# Tuning a helical minibinder against the flagellar protein FliT

The binder covered a long, mostly helical surface of FliT from Dechloromonas, where aliphatic and aromatic side chains lay among charged and polar ones. The 67-residue binder laid its first helix along this surface, with a smaller contribution from its second.

Target sequence: MQTDSVLSEIDHLTLKMRDLARSEDWDALTLLENARRTLLVKIDAKAVRAPNNQALVQKIVSNNETIMHLAQNRKEDIGLLLGAFGGPNTEN

Starting binder sequence: DDDDDDDDDDDDDEERRERIREALYEERERITELIRRLIRDIIRLLPIAGTNPSRIRRYIELFLRIN

Co-folded model of the target and the binder:
Amino acid sequence: MQTDSVLSEIDHLTLKMRDLARSEDWDALTLLENARRTLLVKIDAKAVRAPNNQALVQKIVSNNETIMHLAQNRKEDIGLLLGAFGGPNTEN
Amino acid sequence: DDDDDDDDDDDDDEERRERIREALYEERERITELIRRLIRDIIRLLPIAGTNPSRIRRYIELFLRIN
Repeated sequence: MQTDSVLSEIDHLTLKMRDLARSEDWDALTLLENARRTLLVKIDAKAVRAPNNQALVQKIVSNNETIMHLAQNRKEDIGLLLGAFGGPNTEN
Repeated sequence: DDDDDDDDDDDDDEERRERIREALYEERERITELIRRLIRDIIRLLPIAGTNPSRIRRYIELFLRIN
């Protein structure tokens, strides 16, 4: 009931976060993750053991992994850019 | 020797490079913190999702790798 509603809202936020990661809007994504975190602290593991909730949580985890992959790709791109711009000055 | 040519242009380029590096470091730090938060969120969800302790271990290892 309340737990199902909270998980559904977390799933919706996670999907929006995935869309924001795909468009590289990391600041908006972070704001949504803040909102999602307040919902995550409301979840009681004992209350959410129903089989329907397990499938929904698996979907949330899978989409969260997609977001992490995209963020890791951005982090790697920044590392390449730092290599290009991080060259020492004449003192190098 | 032509040492008095254009030290001012080199200083401006160096300042521009420094601003770019600082912005890149700050963005990388923000992205890294986001990844940490996403891993912590999954770890909170994994007991609900159930079933495989090796998934928890994989996420702990990932978290340690970005530290």

All structures and effects on binding described here were computed, not measured. Each variant was made from, and compared with, the best design so far, and substitutions always refer to the binder.

## Variant 1: I31M

I to M at position 31 was predicted to leave binding essentially unchanged. Methionine lay against target W26, A71 and R74 just as isoleucine had, suggesting that either aliphatic shape suited the site. The starting design was kept.

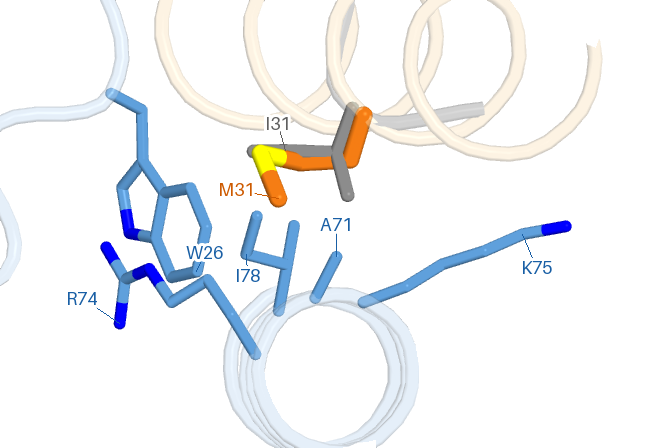
I31M near target W26, A71 and R74, with the old side chain gray, the new one orange and target residues blue. Dashes in these pictures mark polar contacts in a single prediction; the discussion ignores those that don't recur across predictions.

## Variant 2: E27R, R28I, A49G

Together, E to R at position 27, R to I at 28 and A to G at 49 were predicted to be very damaging. The variant could not be placed reliably. Previously, binder E27 had formed a salt bridge with target R74, binder R28 had rested on target K75 and I78, and binder A49 had met target V57. Charge reversal or a helix-loosening glycine could have contributed.

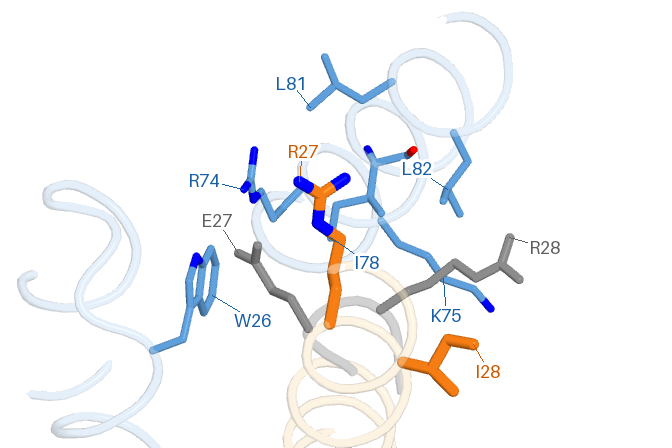
R28I and E27R laid onto the earlier design's pose, near target R74, K75 and I78.

## Variant 3: R30D, D41S, I66L

R to D at position 30, D to S at 41 and I to L at 66 were predicted to be tolerated, without gain. Positions 30 and 66 had only grazed the target. Serine gave up the salt bridges from binder D41 to target R36 and R37 but removed a negative charge beside target E33, so these effects may have cancelled.

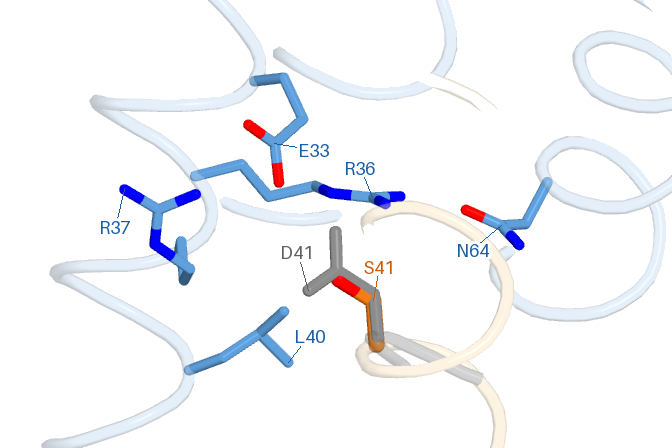
D41S among target E33, R36, R37 and L40.

## Variant 4: I31F, L34Y, I66W

Substituting I to F at position 31, L to Y at 34 and I to W at 66 was predicted to weaken binding greatly. No dependable arrangement emerged. Binder I31 and L34 had both nestled against target W26, where aromatic rings may have been too bulky, although no substitution was isolated.

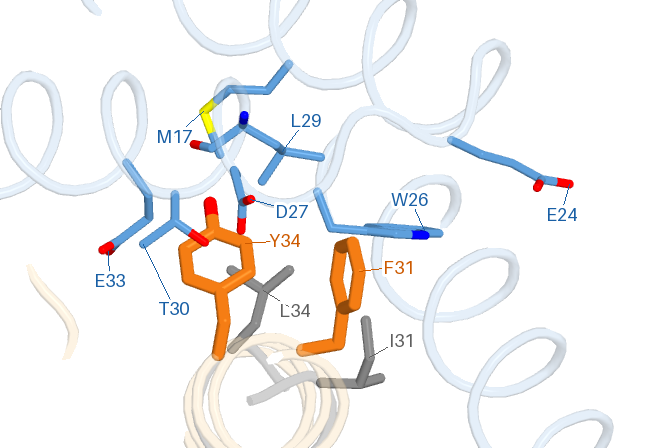
I31F and L34Y laid onto the earlier design's pose, near target W26 and L29.

## Variant 5: I31M, I48K, R65A

The combination of I to M at position 31, I to K at 48 and R to A at 65 was predicted to strengthen binding, and all three were carried forward.

Late in the first helix, binder I48 had touched target I43, A45 and V48. Lysine kept the latter two contacts and added hydrogen bonds to the backbone of target L40 and I43, plus a backbone hydrogen bond with target R49. Binder L45 also reached target V48. Lysine can pack with its hydrocarbon stem while its amine bonds to carbonyls. It was the likeliest contributor, since I31M alone had been neutral and position 65 made no lasting contact, but this variant did not isolate it.

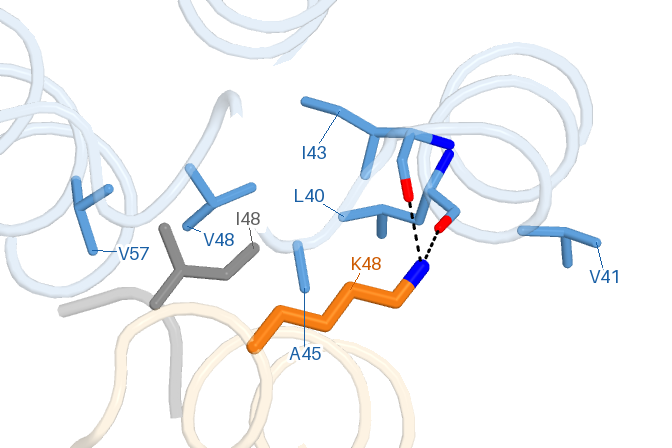
I48K beside target L40, I43, A45 and V48.

## Variant 6: I42M

I to M at position 42 was predicted to be advantageous, giving a new best design so far. Both residues sat against target V61 and N64, so a change of partners did not explain the gain. Unbranched, flexible methionine may have let the helices settle better, and binder Y59 recovered its original packing against target M68.

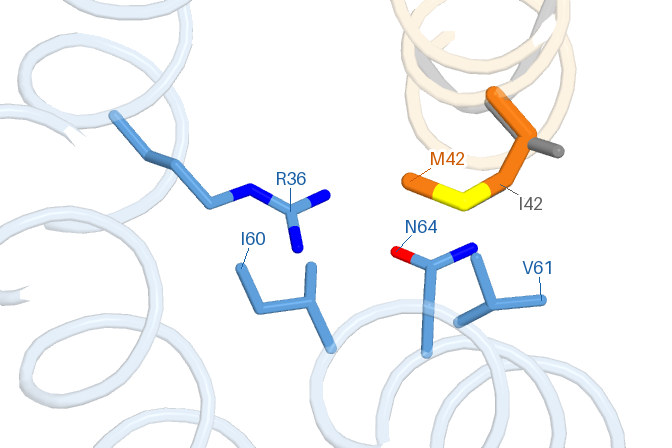
I42M beside target I60, V61 and N64.

## Variant 7: E27K

E to K at position 27 was predicted to weaken binding sharply. The salt bridge to target R74 and the contact with target I78 disappeared. The binder also shifted, and its distant K48 lost the hydrogen bonds to target L40 and I43. The acid therefore seemed to help hold the whole helix in place.

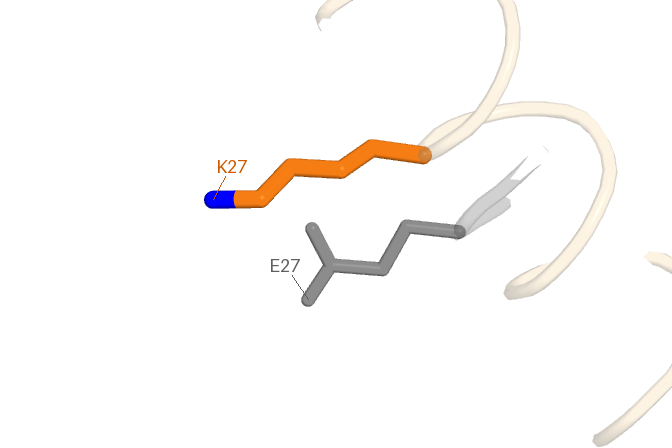
E27K with the old binder laid onto the new pose and no target residue close enough to draw.

## Variant 8: Y25Q, I35L, R40T

Predicted binding hardly moved with Y to Q at position 25, I to L at 35 and R to T at 40. Glutamine still touched target L82, leucine added target M68, and threonine formed a hydrogen bond to target R37. The extra contacts brought no net benefit, and the substitutions were not kept.

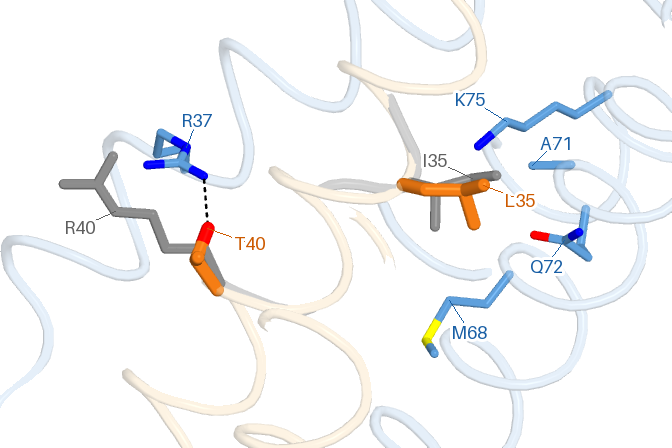
I35L and R40T with target R37, M68, A71 and Q72.

## Variant 9: L34M, L46M, L62V

L to M at positions 34 and 46, with L to V at 62, was predicted to weaken binding. Position 34 left target W26 for T30 and E33, and binder Y59 lost its hydrogen bond to target E65. These losses may have outweighed new contacts with target V61, including one from binder M46. Position 62 stayed peripheral.

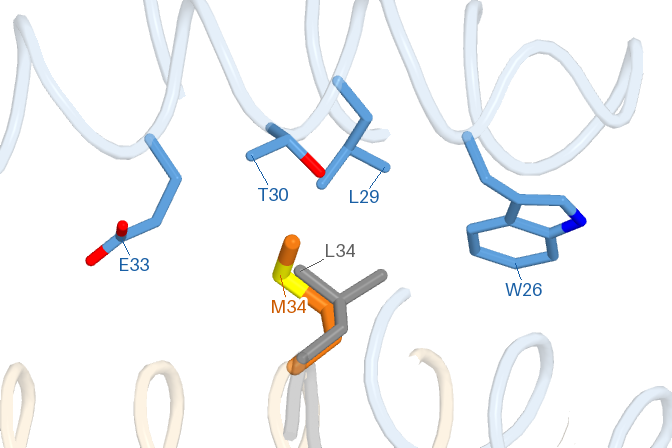
L34M near target W26, L29, T30 and E33.

## Variant 10: R21K

R to K at position 21 was predicted to be neutral. At this end of the interface, the side chain kept its charge and traded target G86 for neighboring F85. Arginine stayed.

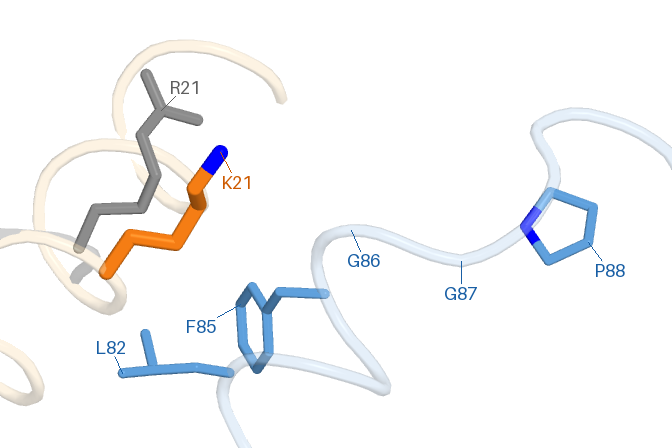
R21K near target F85 and G86.

## Variant 11: I35L

On its own, I to L at position 35 was predicted to be tolerated but no better. Leucine retained target A71 and Q72 and again reached M68, suggesting room for either isomer.

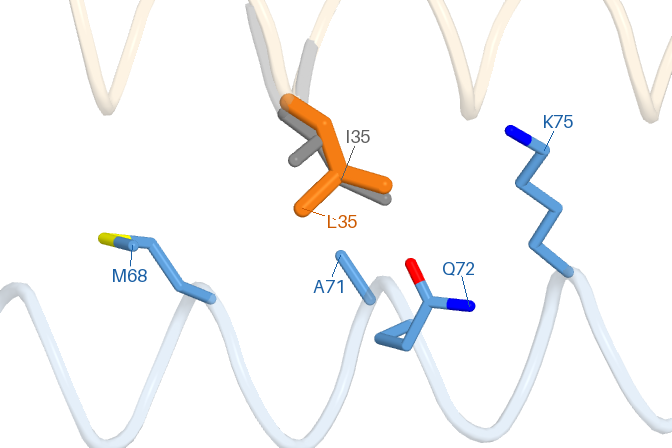
I35L beside target M68, A71 and Q72.

## Variant 12: K48F

K to F at position 48 was predicted to be highly damaging. The ring lay against target I43, A45 and V48 but could not replace lysine's hydrogen bonds to the target backbone, and binder L45 lost target V48. Hydrophobic contact alone apparently served this site less well.

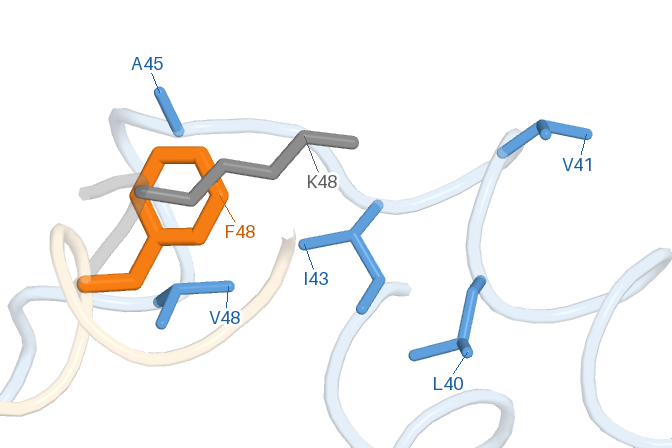
K48F among target L40, I43, A45 and V48.

## Variant 13: D2P, R37A, M42T

Much weaker binding was predicted for D to P at position 2, R to A at 37 and M to T at 42. Alanine removed a salt bridge to target E33 and a hydrogen bond to target N34. Threonine bonded to target N64 but lost the packing against target V61. Either loss could have mattered, whereas position 2 had no persistent contact.

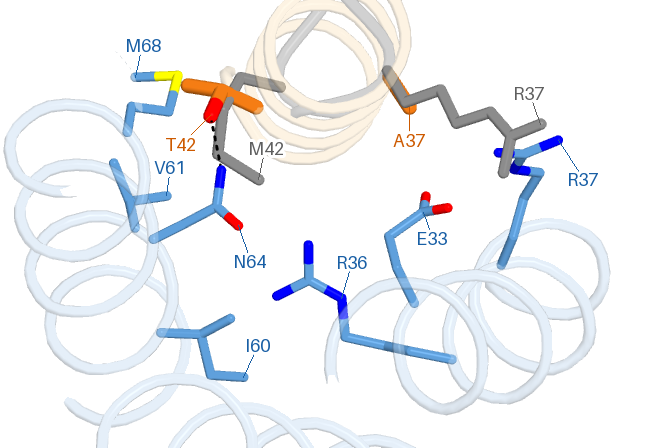
M42T and R37A with target E33, V61 and N64.

## Variant 14: K48N

K to N at position 48 was predicted to weaken binding severely. Asparagine kept only the contact with target V48. Although polar, it was probably too short to reach the backbone of target L40 and I43.

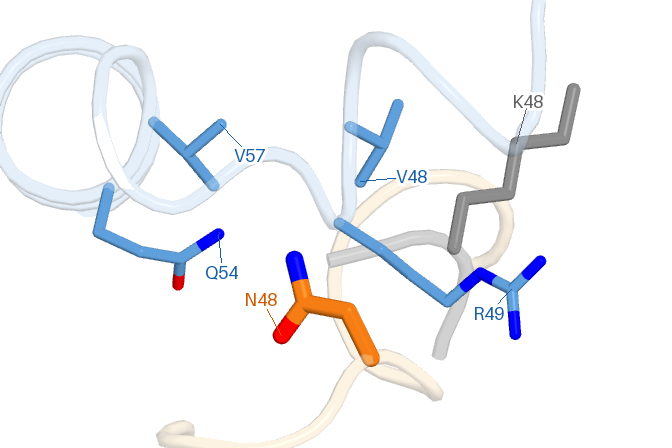
K48N with the old binder laid onto the new pose, near target V48 and R49.

## Variant 15: I20V, L24I, I39M

I to V at position 20, L to I at 24 and I to M at 39 were jointly predicted to be very damaging. Positions 20 and 39 still met target F85 and M68, respectively, while position 24 exchanged target I78 for F85. Such modest contact changes did not explain so large an effect.

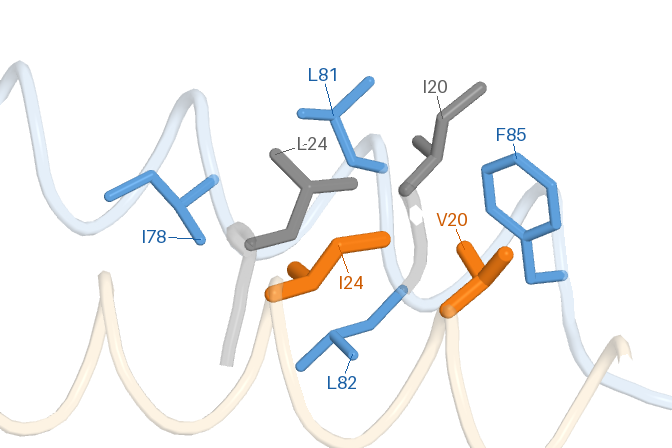
L24I and I20V against target I78, L81, L82 and F85.

## Variant 16: R21H

R to H at position 21 made no appreciable difference to predicted binding and was not adopted. Histidine touched target L82 instead of G86, again suggesting a permissive edge position.

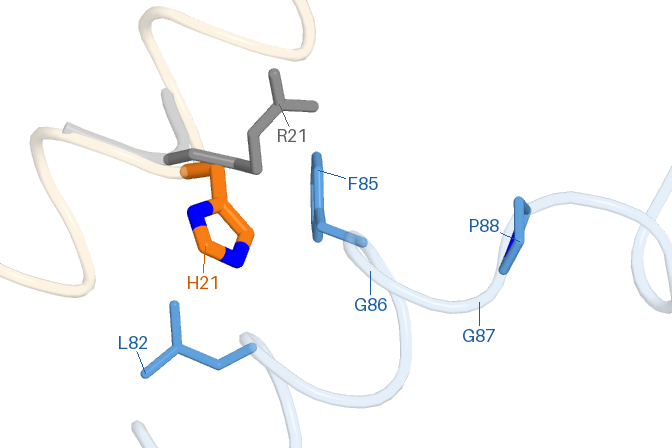
R21H near target L82, F85 and G86.

## Variant 17: Y59D

Y to D at position 59 was predicted to weaken binding greatly. From the second helix, tyrosine had hydrogen-bonded to target E65 and leaned on target E65 and M68. Aspartate lost these contacts and set a negative charge near that glutamate, probably adding repulsion.

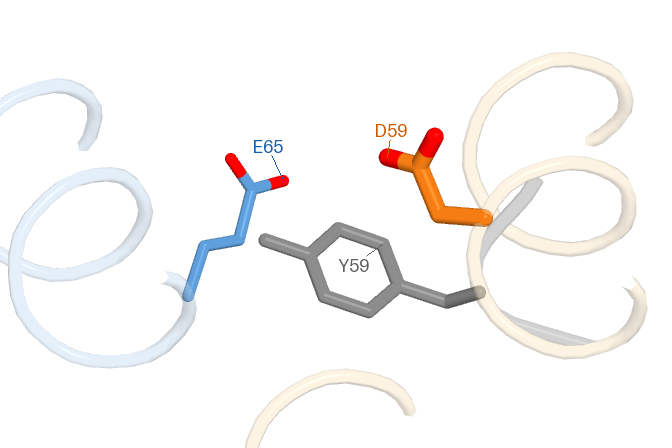
Y59D with the old binder laid onto the new pose, beside target E65.

## Variant 18: Y25F

Y to F at position 25 was predicted to be tolerated, with no advantage. The ring still rested on target L82, so the hydroxyl appeared dispensable.

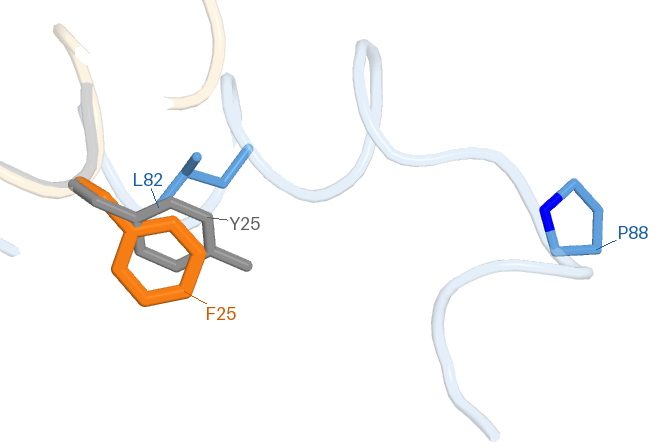
Y25F near target L82 and P88.

## Variant 19: R28P, D41V, K48E

R to P at position 28, D to V at 41 and K to E at 48 were predicted to be severely damaging. The binder's placement was uncertain, leaving only possible causes. Proline could have disrupted the helix opposite target K75 and I78, valine could not form a salt bridge with target R36, and glutamate could not donate lysine's hydrogen bonds.

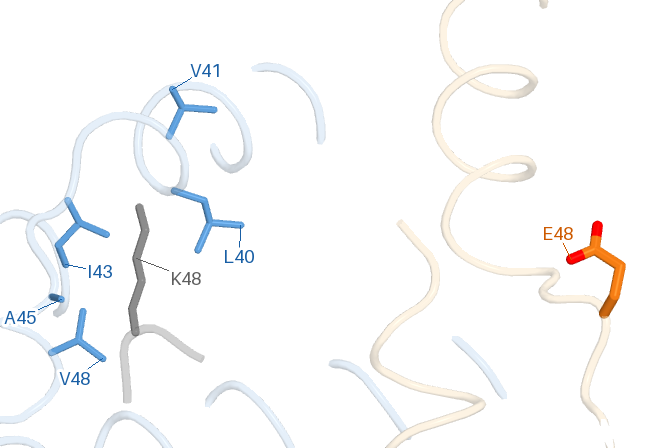
K48E laid onto the earlier design's pose, near target L40, I43 and V48.

## The resulting design

Variant 6 was the best overall. It carried I31M, I42M, I48K and R65A, had a confidently modelled interface, and was predicted to bind far more strongly than the starting design.

Final binder sequence: DDDDDDDDDDDDDEERRERIREALYEERERMTELIRRLIRDMIRLLPKAGTNPSRIRRYIELFLAIN

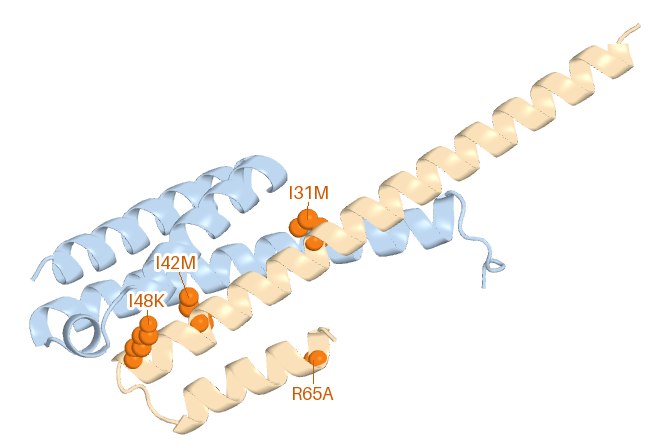
The whole final complex, with the target pale blue, the binder pale orange and side chains that differ from the start as orange spheres.

## What FliT wants from a binder

The predictions favored a long helix with an aliphatic face, running from binder I20 and L24 near target F85 and I78, through M31 and L34 at target W26, to L38, M42 and L45. Methionine was preferred to isoleucine at position 42, against target V61 and N64.

Single substitutions supported three polar anchors: an acid at position 27 opposite target R74, a long hydrogen-bond donor such as lysine at 48 for the backbone of target L40 and I43, and tyrosine at 59 against target E65 and M68. Positions 21, 25, 31 and 35 accepted conservative substitutions.

The predictions disfavored a positive charge at position 27, an acid at 59, and an aromatic or short polar residue at 48. With less certainty, because the substitutions came in groups, they also argued against aromatic bulk around target W26, reshaping positions 20, 24 and 34, shortening 37 and 42, and proline within the binding stretch of the helix.